The binder covers a patch of helices and loops on the beta subunit of acetyl-coenzyme A carboxylase carboxyl transferase. Much of this surface is nonpolar, with exposed backbone and a few acidic side chains alongside. The binder, a 63-residue miniprotein, meets it with its second and third helices. All structures and outcomes here are predictions from a structural model, and none has been verified by measurement.

Target sequence: MSWLEKILPKSKITTPRRHNIPEGVWTKCSACEQVLYRAELERNLEVCPKCDHHMRISARARLESFLDEQGRTEIGAELEPQDVLKFKDSKRYKDRLSAAQKETGEKDALVVMKGTLKGVPVVACSFEFSFIGGSMSSVVGARFVRAVEESIKEGRGLVCFSTSGGARMQEALFSLMQMAKTSAALDRLSKAGLPYISVLTDPTMGGVSASLAMLGDINVGEPKALIGFAGPRVIEQTVREKLPEGFQRSEFLLEKGAIDLIIDRREMRNRLASLLAKMLNTHVIEE

Starting binder: MTLDEAFRSFNDLLDAYRSGSASFYEAYYFIFRAARHLKRHSGESRTEVVLFFFIATGELFSN

In silico complex, binder last:
């Protein structure tokens, strides 16, 4: 009897002979250690059906589950990173870019799509953490600004799902300038009277946390997301004191007034459609 | 709260932290709450909020 038969419901077990299981058919929840069928986890938006642990989801999978299927248009996809500084640490920046592009199929760490959310007109952005830690580069900044410009042009709400380690070190000062550029764009969105909802997901750190991720008209955390300026290890090395349990988790941030609400990923589409409809003085289309 | 008031309150809290009468996490979360409050009072630009965030975190993490 294979270990498959030990973890599957008995009503689903047939008498098949054991076969080699292809890589990627099964995975394990990092929180409860439940072995999960890959396709089931994908259908559940990378949320463990046993313990509700939120696992990392790709930028594209997030946007595809969030936006209405029809009418999606990607914005700024032609923008590509450039190694202007010829930066090198243990590797050349251009080699890190090539590897990240191969691993993710993305040109940089932010995907932007225009579409509708239960009929509500939106522009949605999602960070790709697998792309150099979801780090903020000049391309990320430029794509975000284009998202804002499209929102203003067409009177759309803006949503951003963040997951990032912070600034892209390989772009040095250019990365930090993106904090100012994206913040100025959000001021223009606000002057146009259009809403920005920021969704902070695990992890959201550094200059991203200190800028666009915390600048929503509504700041939403996913359950148990790690959100902060520096990681817990850096903080503990700095202050040499014991941190409260759950320090920098979204629930602690909510209690301390740093974010406005927590929404389970599986409810995100419905809850944000409702919020945006109210903020835009319109209504959702029943599905 | 104005930007000046946010910096003054943070400096008082930072002094309390450095003297041992306030915890690190009290000062840390004040930064986020103050930034959120500054953002909601439309007299402050989002770039000023980011400036406050950076200066305050830099001070908190320095010895």
């Amino acid at each position: 009897m294979s270990w498959l038969e030990k973890i599957l419901p008995k009503s689903k077990i047939t008498t098949p002979r054991r076969h080699n299981i292809p890589e990627g058919v099964w995975t394990k929840c990092s929180a409860c250690e439940q072995v999960l069928y890959r396709a089931e986890l994908e259908r559940n938006l990378e949320v463990c059906p046993k313990c509700d642990h939120h696992m990392r989801i790709s930028a594209r999978a997030r946007l595809e589950s969030f936006l209405d299927e029809q009418g999606r248009t990607e914005i700024g996809a032609e923008l590509e990173p450039q190694d202007v500084l010829k930066f090198k640490d243990s590797k050349r920046y251009k080699d890190r870019l090539s590897a990240a592009q191969k691993e993710t199929g993305e040109k940089d760490a932010l995907v932007v799509m225009k579409g509708t959310l239960k009929g509500v007109p939106v522009v949605a952005c999602s960070f790709e953490f697998s792309f150099i830690g979801g780090s903020m580069s000049s391309v990320v900044g430029a794509r975000f600004v284009r998202a804002v410009e499209e929102s203003i042009k067409e009177g759309r709400g803006l949503v951003c799902f963040s997951t990032s380690g912070g600034a892209r070190m390989q772009e040095a000062l250019f990365s930090l300038m993106q904090m100012a550029k994206t913040s100025a764009a959000l001021d223009r969105l606000s002057k146009a009277g259009l809403p920005y909802i920021s969704v902070l997901t695990d992890p959201t750190m550094g200059g991203v946390s200190a800028s666009l991720a915390m600048l929503g008209d509504i700041n939403v955390g996913e359950p148990k997301a790690l959100i902060g300026f520096a990681g817990p290890r850096v903080i503990e090395q700095t202050v040499r004191e014991k941190l409260p349990e759950g320090f920098q988790r979204s629930e602690f941030l909510l209690e301390k007034g740093a974010i406005d609400l927590i929404i389970d990923r599986r409810e995100m589409r419905n809850r944000l459609a409702s919020l945006l409809a109210k903020m835009l003085n319109t209504h959702v289309i029943e599905e | 709260m104005t930007l000046d008031e946010a910096f003054r309150s943070f400096n008082d809290l930072l002094d309390a932290y450095r003297s041992g009468s306030a915890s690190f996490y009290e000062a840390y979360y004040f930064i986020f709450r103050a930034a959120r409050h500054l953002k909601r009072h439309s007299g402050e630009s989002r770039t000023e909020v980011v400036l406050f965030f950076f200066i305050a975190t830099g001070e908190l993490f320095s010895n």

Residues numbered up to 63 belong to the binder, and higher numbers belong to the target. Each new design is made from, and compared with, the working design, meaning the best so far.

Does R36A+T57K bring about stronger predicted binding than the starting design has? R36, in the second helix, forms a salt bridge with target D260 and a hydrogen bond to the backbone of G257. T57, in the third, rests against F229. No; predicted binding is about equal, and neither mutation is kept. A36 has no lasting target contact, while K57 still meets F229. The salt bridge may be dispensable here, unless the lysine offsets its loss.

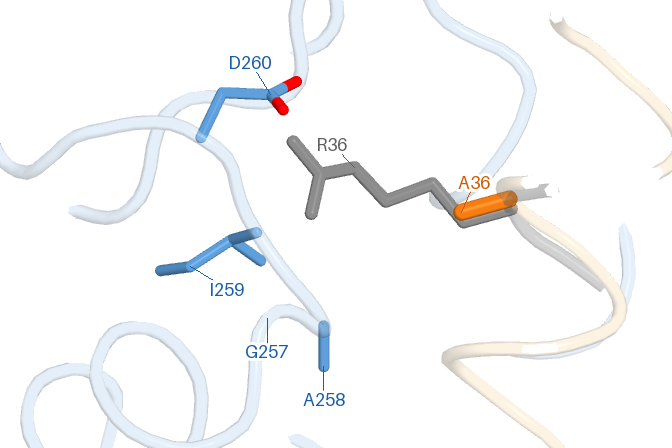
R36A near target G257 and D260, with the old side chain gray, the new one orange and target residues blue. Each close-up shows one of several predicted models, with close polar atoms joined by dashes; the discussion ignores those that don't recur across predictions.

Does Y28Q+K39N do anything to binding? Both sit in the second helix. Y28 lies against target F247 and hydrogen-bonds to Q248 and the F229 backbone, while K39 touches L215 and bonds to the G216 backbone. Not really; the pair is predicted to be neutral and is dropped. Q28 only grazes the target, but N39 bonds to the backbones of L215 and G216, so a loss and a gain may cancel.

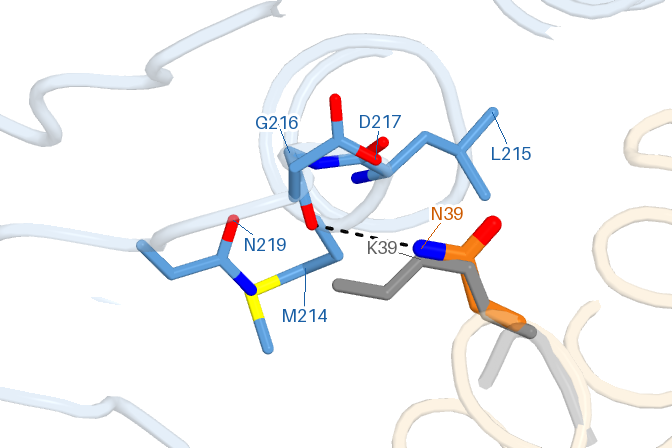
K39N beside target L215 and G216.

Is the binder improved by F32L? F32, midway along the second helix, covers target G228 and A258. It appears not; the prediction hardly changes, and F32 stays. Leucine reaches F229 and A258, while neighboring R33 loses touch with K256. A fairly large aliphatic side chain seems able to stand in for the ring.

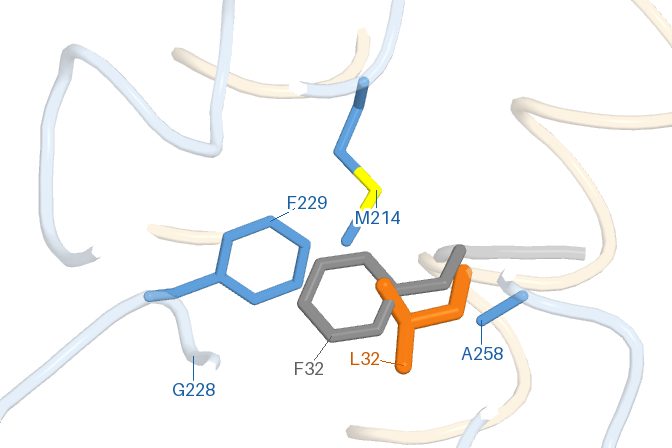
F32L among target G228, F229 and A258.

Does V50Y+F61T strengthen binding? In the third helix, V50 touches target M179 and S211, and F61 spans F229, A230, I235 and T238. No; modelled binding matches the working design, which stays as it is. Y50 extends to A180 and S183, but T61 keeps only F229. Elsewhere, Y28 loses its bond to F229 and R46 its salt bridge with D187. Added coverage at one end of the helix may balance these losses.

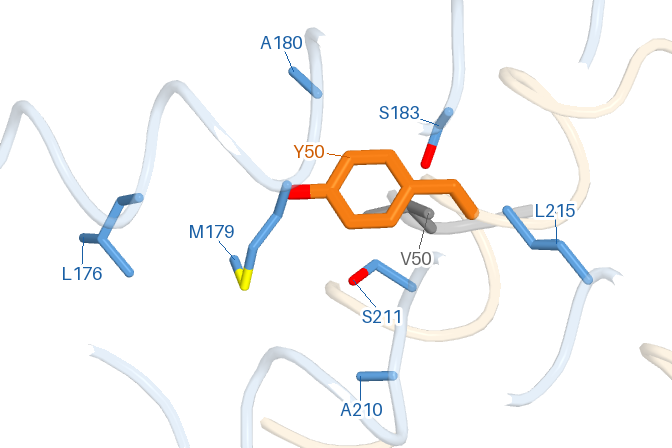
V50Y near target M179, A180, S183 and S211.

Does F54Y affect binding at all? F54, in the third helix, only brushes target M179. Not really; the computed effect is neutral, and the mutation is set aside. Y54 brushes L176 instead, probably too peripheral for its hydroxyl to matter.

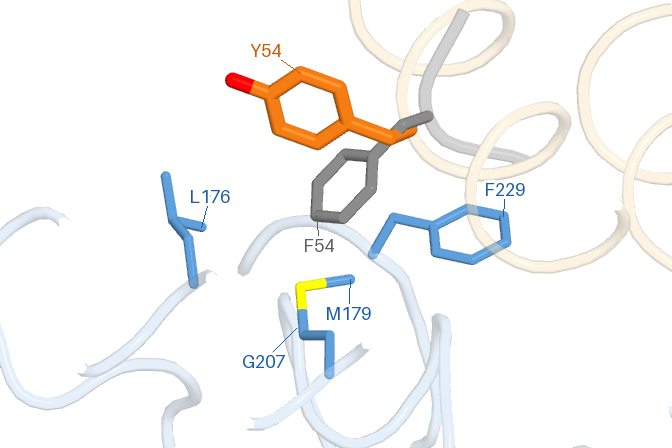
F54Y near target L176 and M179.

Is the binder improved by F32V+S45I? F32 covers target G228 and A258, and S45, in the loop before the third helix, grazes D187. It appears not; predicted binding is far worse, and the pair is rejected. The model cannot place this binder reliably, so no new contacts can be read. Valine may be too short for a space that leucine fills, or isoleucine may strain the loop.

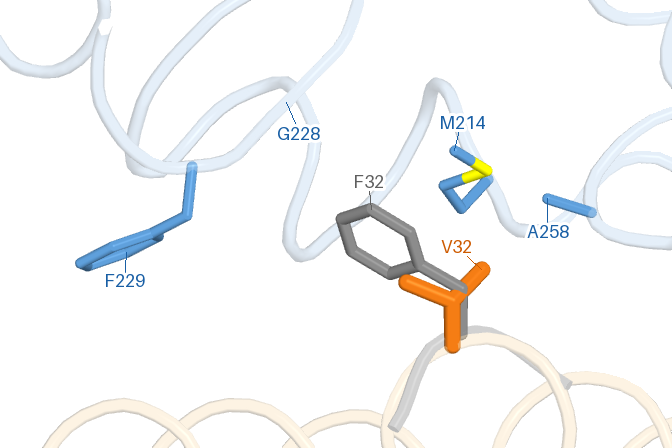
F32V with target M214, G228, F229 and A258.

Does F24Y+S45V give stronger binding? F24, early in the second helix, lies against target I235 and V239, and its backbone bonds to E241. S45 again has only its light contact with D187. No, predicted binding weakens, and neither mutation is kept. The binder's placement is again uncertain. A hydroxyl may be unwelcome among the nonpolar neighbors of position 24. However, this design and the previous one both put a beta-branched residue at 45, which could be a shared cause.

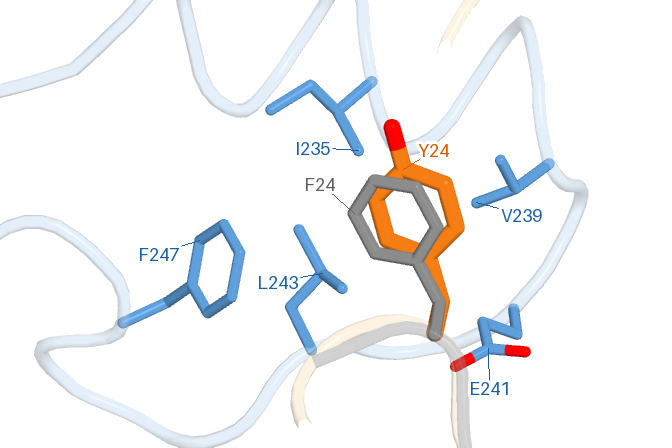
F24Y among target I235, V239, E241 and L243.

Does Y25S do anything to binding? Y25, in the second helix, leans on target P244 and F247. Yes, it is predicted to strengthen binding, and this becomes the working design. S25 keeps only F247, but the adjacent F24 now reaches L243. Removing the bulky ring plausibly lets this end of the helix settle more snugly.

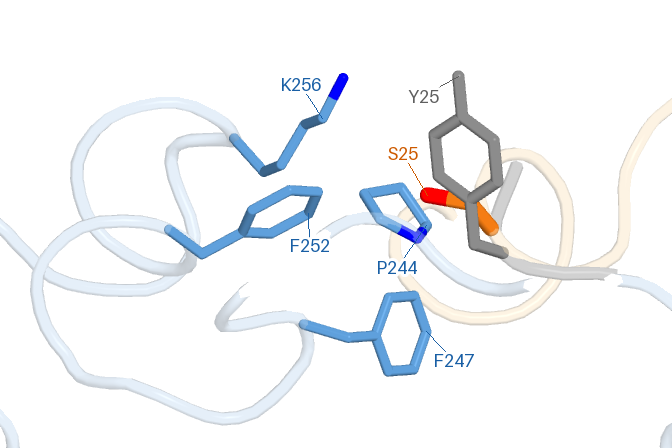
Y25S beside target P244 and F247.

Is the binder improved by K39I+T57I? K39 touches target L215 and bonds to the G216 backbone, while T57 rests on F229. It appears so; the predicted gain is large, and both mutations join Y25S. The isoleucines keep L215 and F229 as their respective partners, and nonpolar side chains probably suit those hydrophobic residues better. R36 shifts its hydrogen bond from the G257 backbone to that of G216, and Y28 gains contacts with I235 and Q248, though F24 slips off L243. Neither mutation can be credited alone.

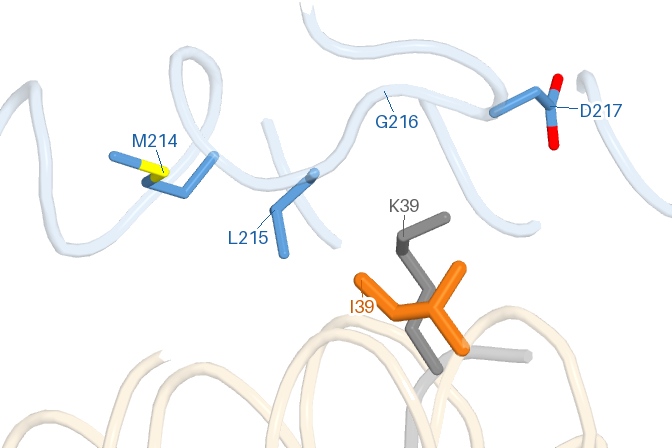
K39I beside target L215 and G216.

Does F32L+L51R bring about stronger binding? F32 now touches target M214, F229 and A258, while L51, in the third helix, has no persistent target contact. Yes, stronger binding is predicted, and both are carried forward. L32 keeps the same partners, and R51 also stays clear of the target. F24 regains L243, while Y28 gives up I235 and Q248. The contacts do not explain the gain. F32L alone was neutral earlier, so the arginine or the changed background may matter.

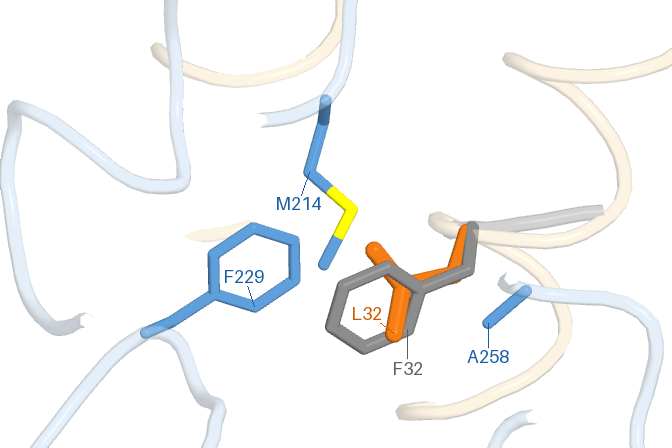
F32L among target M214, F229 and A258.

Does R40K+V50R change binding at all? R40, late in the second helix, forms a salt bridge with target D260, and V50 touches M179, S211 and L215. Not really; the prediction is level, so the working design stands. K40 preserves the bridge. R50 trades L215 for A180 and S183, while T47 loses S183 and A184. Position 50 seems to have room for long side chains without clearly profiting from them.

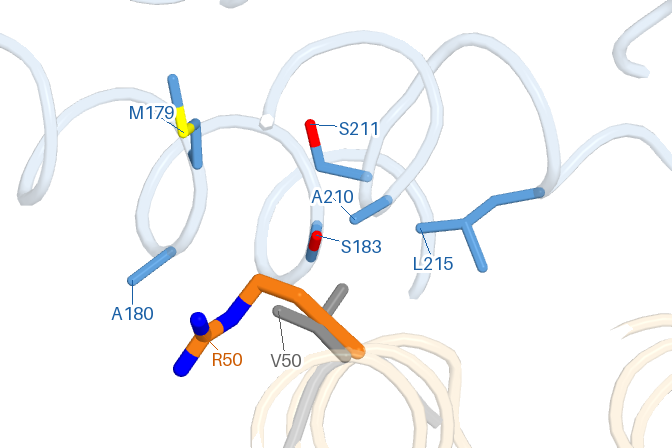
V50R near target M179, A180, S183 and S211.

Is the binder improved by Y28K+R46H? Y28 lies against target F229 and F247 and bonds to the F229 backbone. R46, early in the third helix, touches S183 and L186, hydrogen-bonds with D187 and L215, and forms a salt bridge with D217. It appears not; computed binding is much worse, and the pair is discarded. No dependable binding arrangement emerges. Histidine is shorter than arginine and mostly uncharged, while lysine brings charge to an aromatic patch, so either could be responsible.

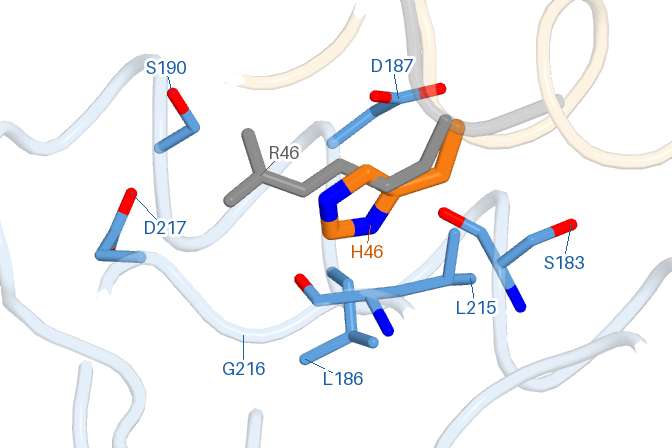
R46H, with the variant laid onto the earlier design's pose, near target D187, L215 and D217.

Does F24L+Y28F lead to stronger binding? F24 nestles among target I235, V239, E241, L243 and F247, and Y28 has its ring on F229 and F247 and its bond to the F229 backbone. No, predicted binding weakens sharply, and neither is kept. L24 retains only the backbone bond to E241. F28 stays against the target's aromatic rings but loses the hydrogen bond. The emptied hydrophobic site around position 24 is a likely cost, though both mutations may contribute.

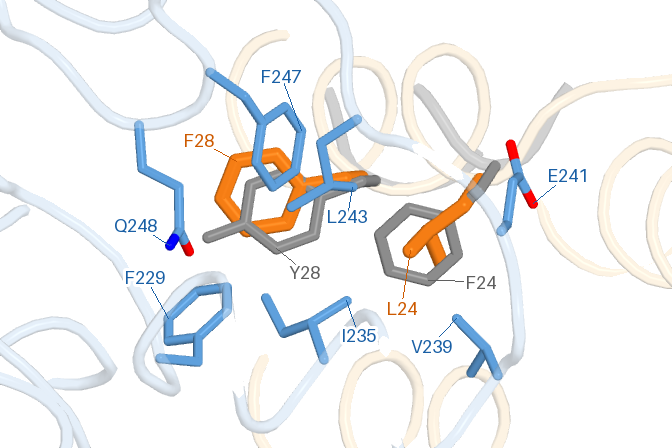
F24L+Y28F with target F229, I235, V239, L243 and F247.

Does Y29Q+I39Y do anything to binding? Y29, in the second helix, touches target F247, F252, L253, K256 and A258 and bonds to the F247 backbone. I39 rests on L215. Yes, the model predicts far weaker binding, and the pair is dropped. Q29 keeps only F252 and K256. Y39 adds hydrogen bonds to N219 and the backbones of M214 and G216, yet Y28 and I31 both lose packing against F229. New polar bonds apparently cannot repay the lost nonpolar contact, and the larger residue at 39 may itself shift the helix.

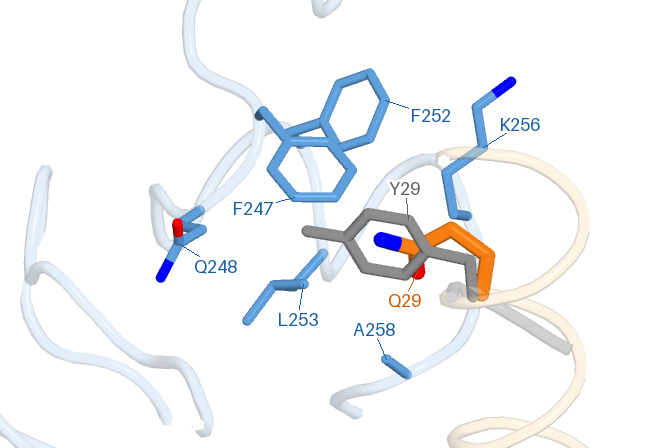
Y29Q near target F247, F252, L253 and K256.

Is the binder improved by R40K+F53L? R40 pairs with target D260, and F53, in the third helix, touches A210, M214 and F229. It appears not; predicted binding is about the same, and the working design is retained. K40 again holds the salt bridge, and L53 keeps A210 and F229 but not M214. Conserving charge at one site and hydrophobicity at the other seems sufficient.

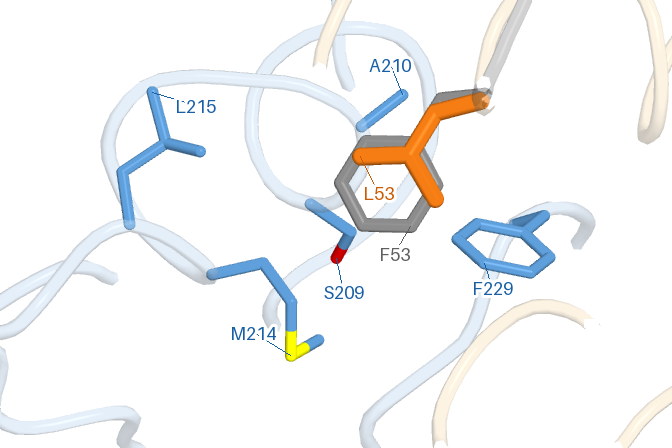
F53L among target A210, M214 and F229.

Does S23T+Y28F bring about stronger binding? S23, in the loop before the second helix, skims target E241, and Y28 lies on F229 and F247, bonding to the F229 backbone. No, modelled binding weakens, and neither mutation is adopted. T23 still only skims E241, while F28 keeps its ring contacts and adds Q248 but lacks the hydrogen bond. That points to the missing hydroxyl, but tentatively: Y28F is never tested alone, and Y28Q was tolerated alongside K39N in the starting design.

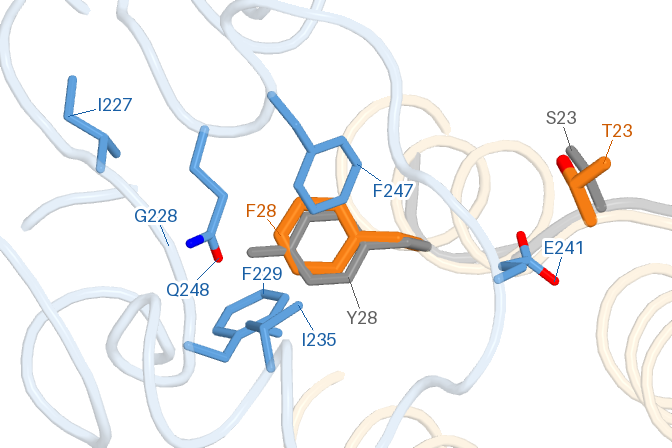
S23T+Y28F with target F229, E241, F247 and Q248.

The best design overall carries Y25S+F32L+K39I+L51R+T57I. It is predicted to bind far better than the starting design, and its interface is modelled with confidence.

Final binder: MTLDEAFRSFNDLLDAYRSGSASFSEAYYFILRAARHLIRHSGESRTEVVRFFFIAIGELFSN

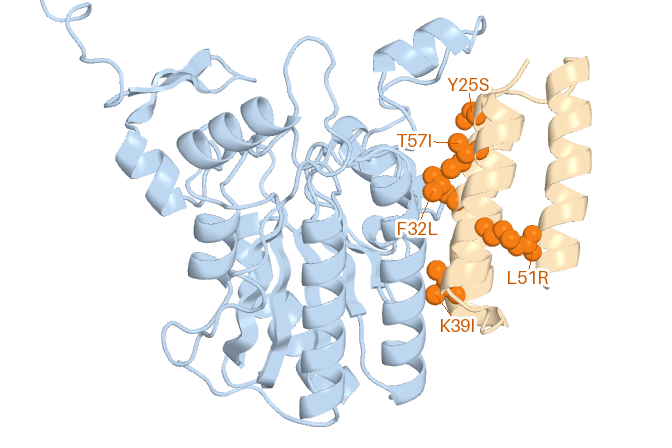
The whole final complex, with the target pale blue, the binder pale orange and the side chains that differ from the start as orange spheres.

For this target, the predictions favor aromatic side chains on the binder's second helix: phenylalanine at 24 against target I235, V239 and L243, tyrosine at 28 by F229, and tyrosine at 29 against F247, F252 and L253. Between them, serine does better than tyrosine at 25. Hydrophobic residues complete the interface, with leucine or phenylalanine at 32 and 53, and isoleucines at 39 and 57 facing target L215 and F229. Among the charges, the predictions favor keeping arginine at 46 for target D217, and they accept lysine or arginine at 40 for D260. Positions 36, 50, 54 and 61 look more forgiving.

The poorer predictions argue against shrinking or adding polarity to 24 and 29, phenylalanine or lysine at 28, valine at 32, tyrosine at 39, beta-branched residues at 45 and histidine at 46. Each of these warnings comes from paired mutations, so none is established alone.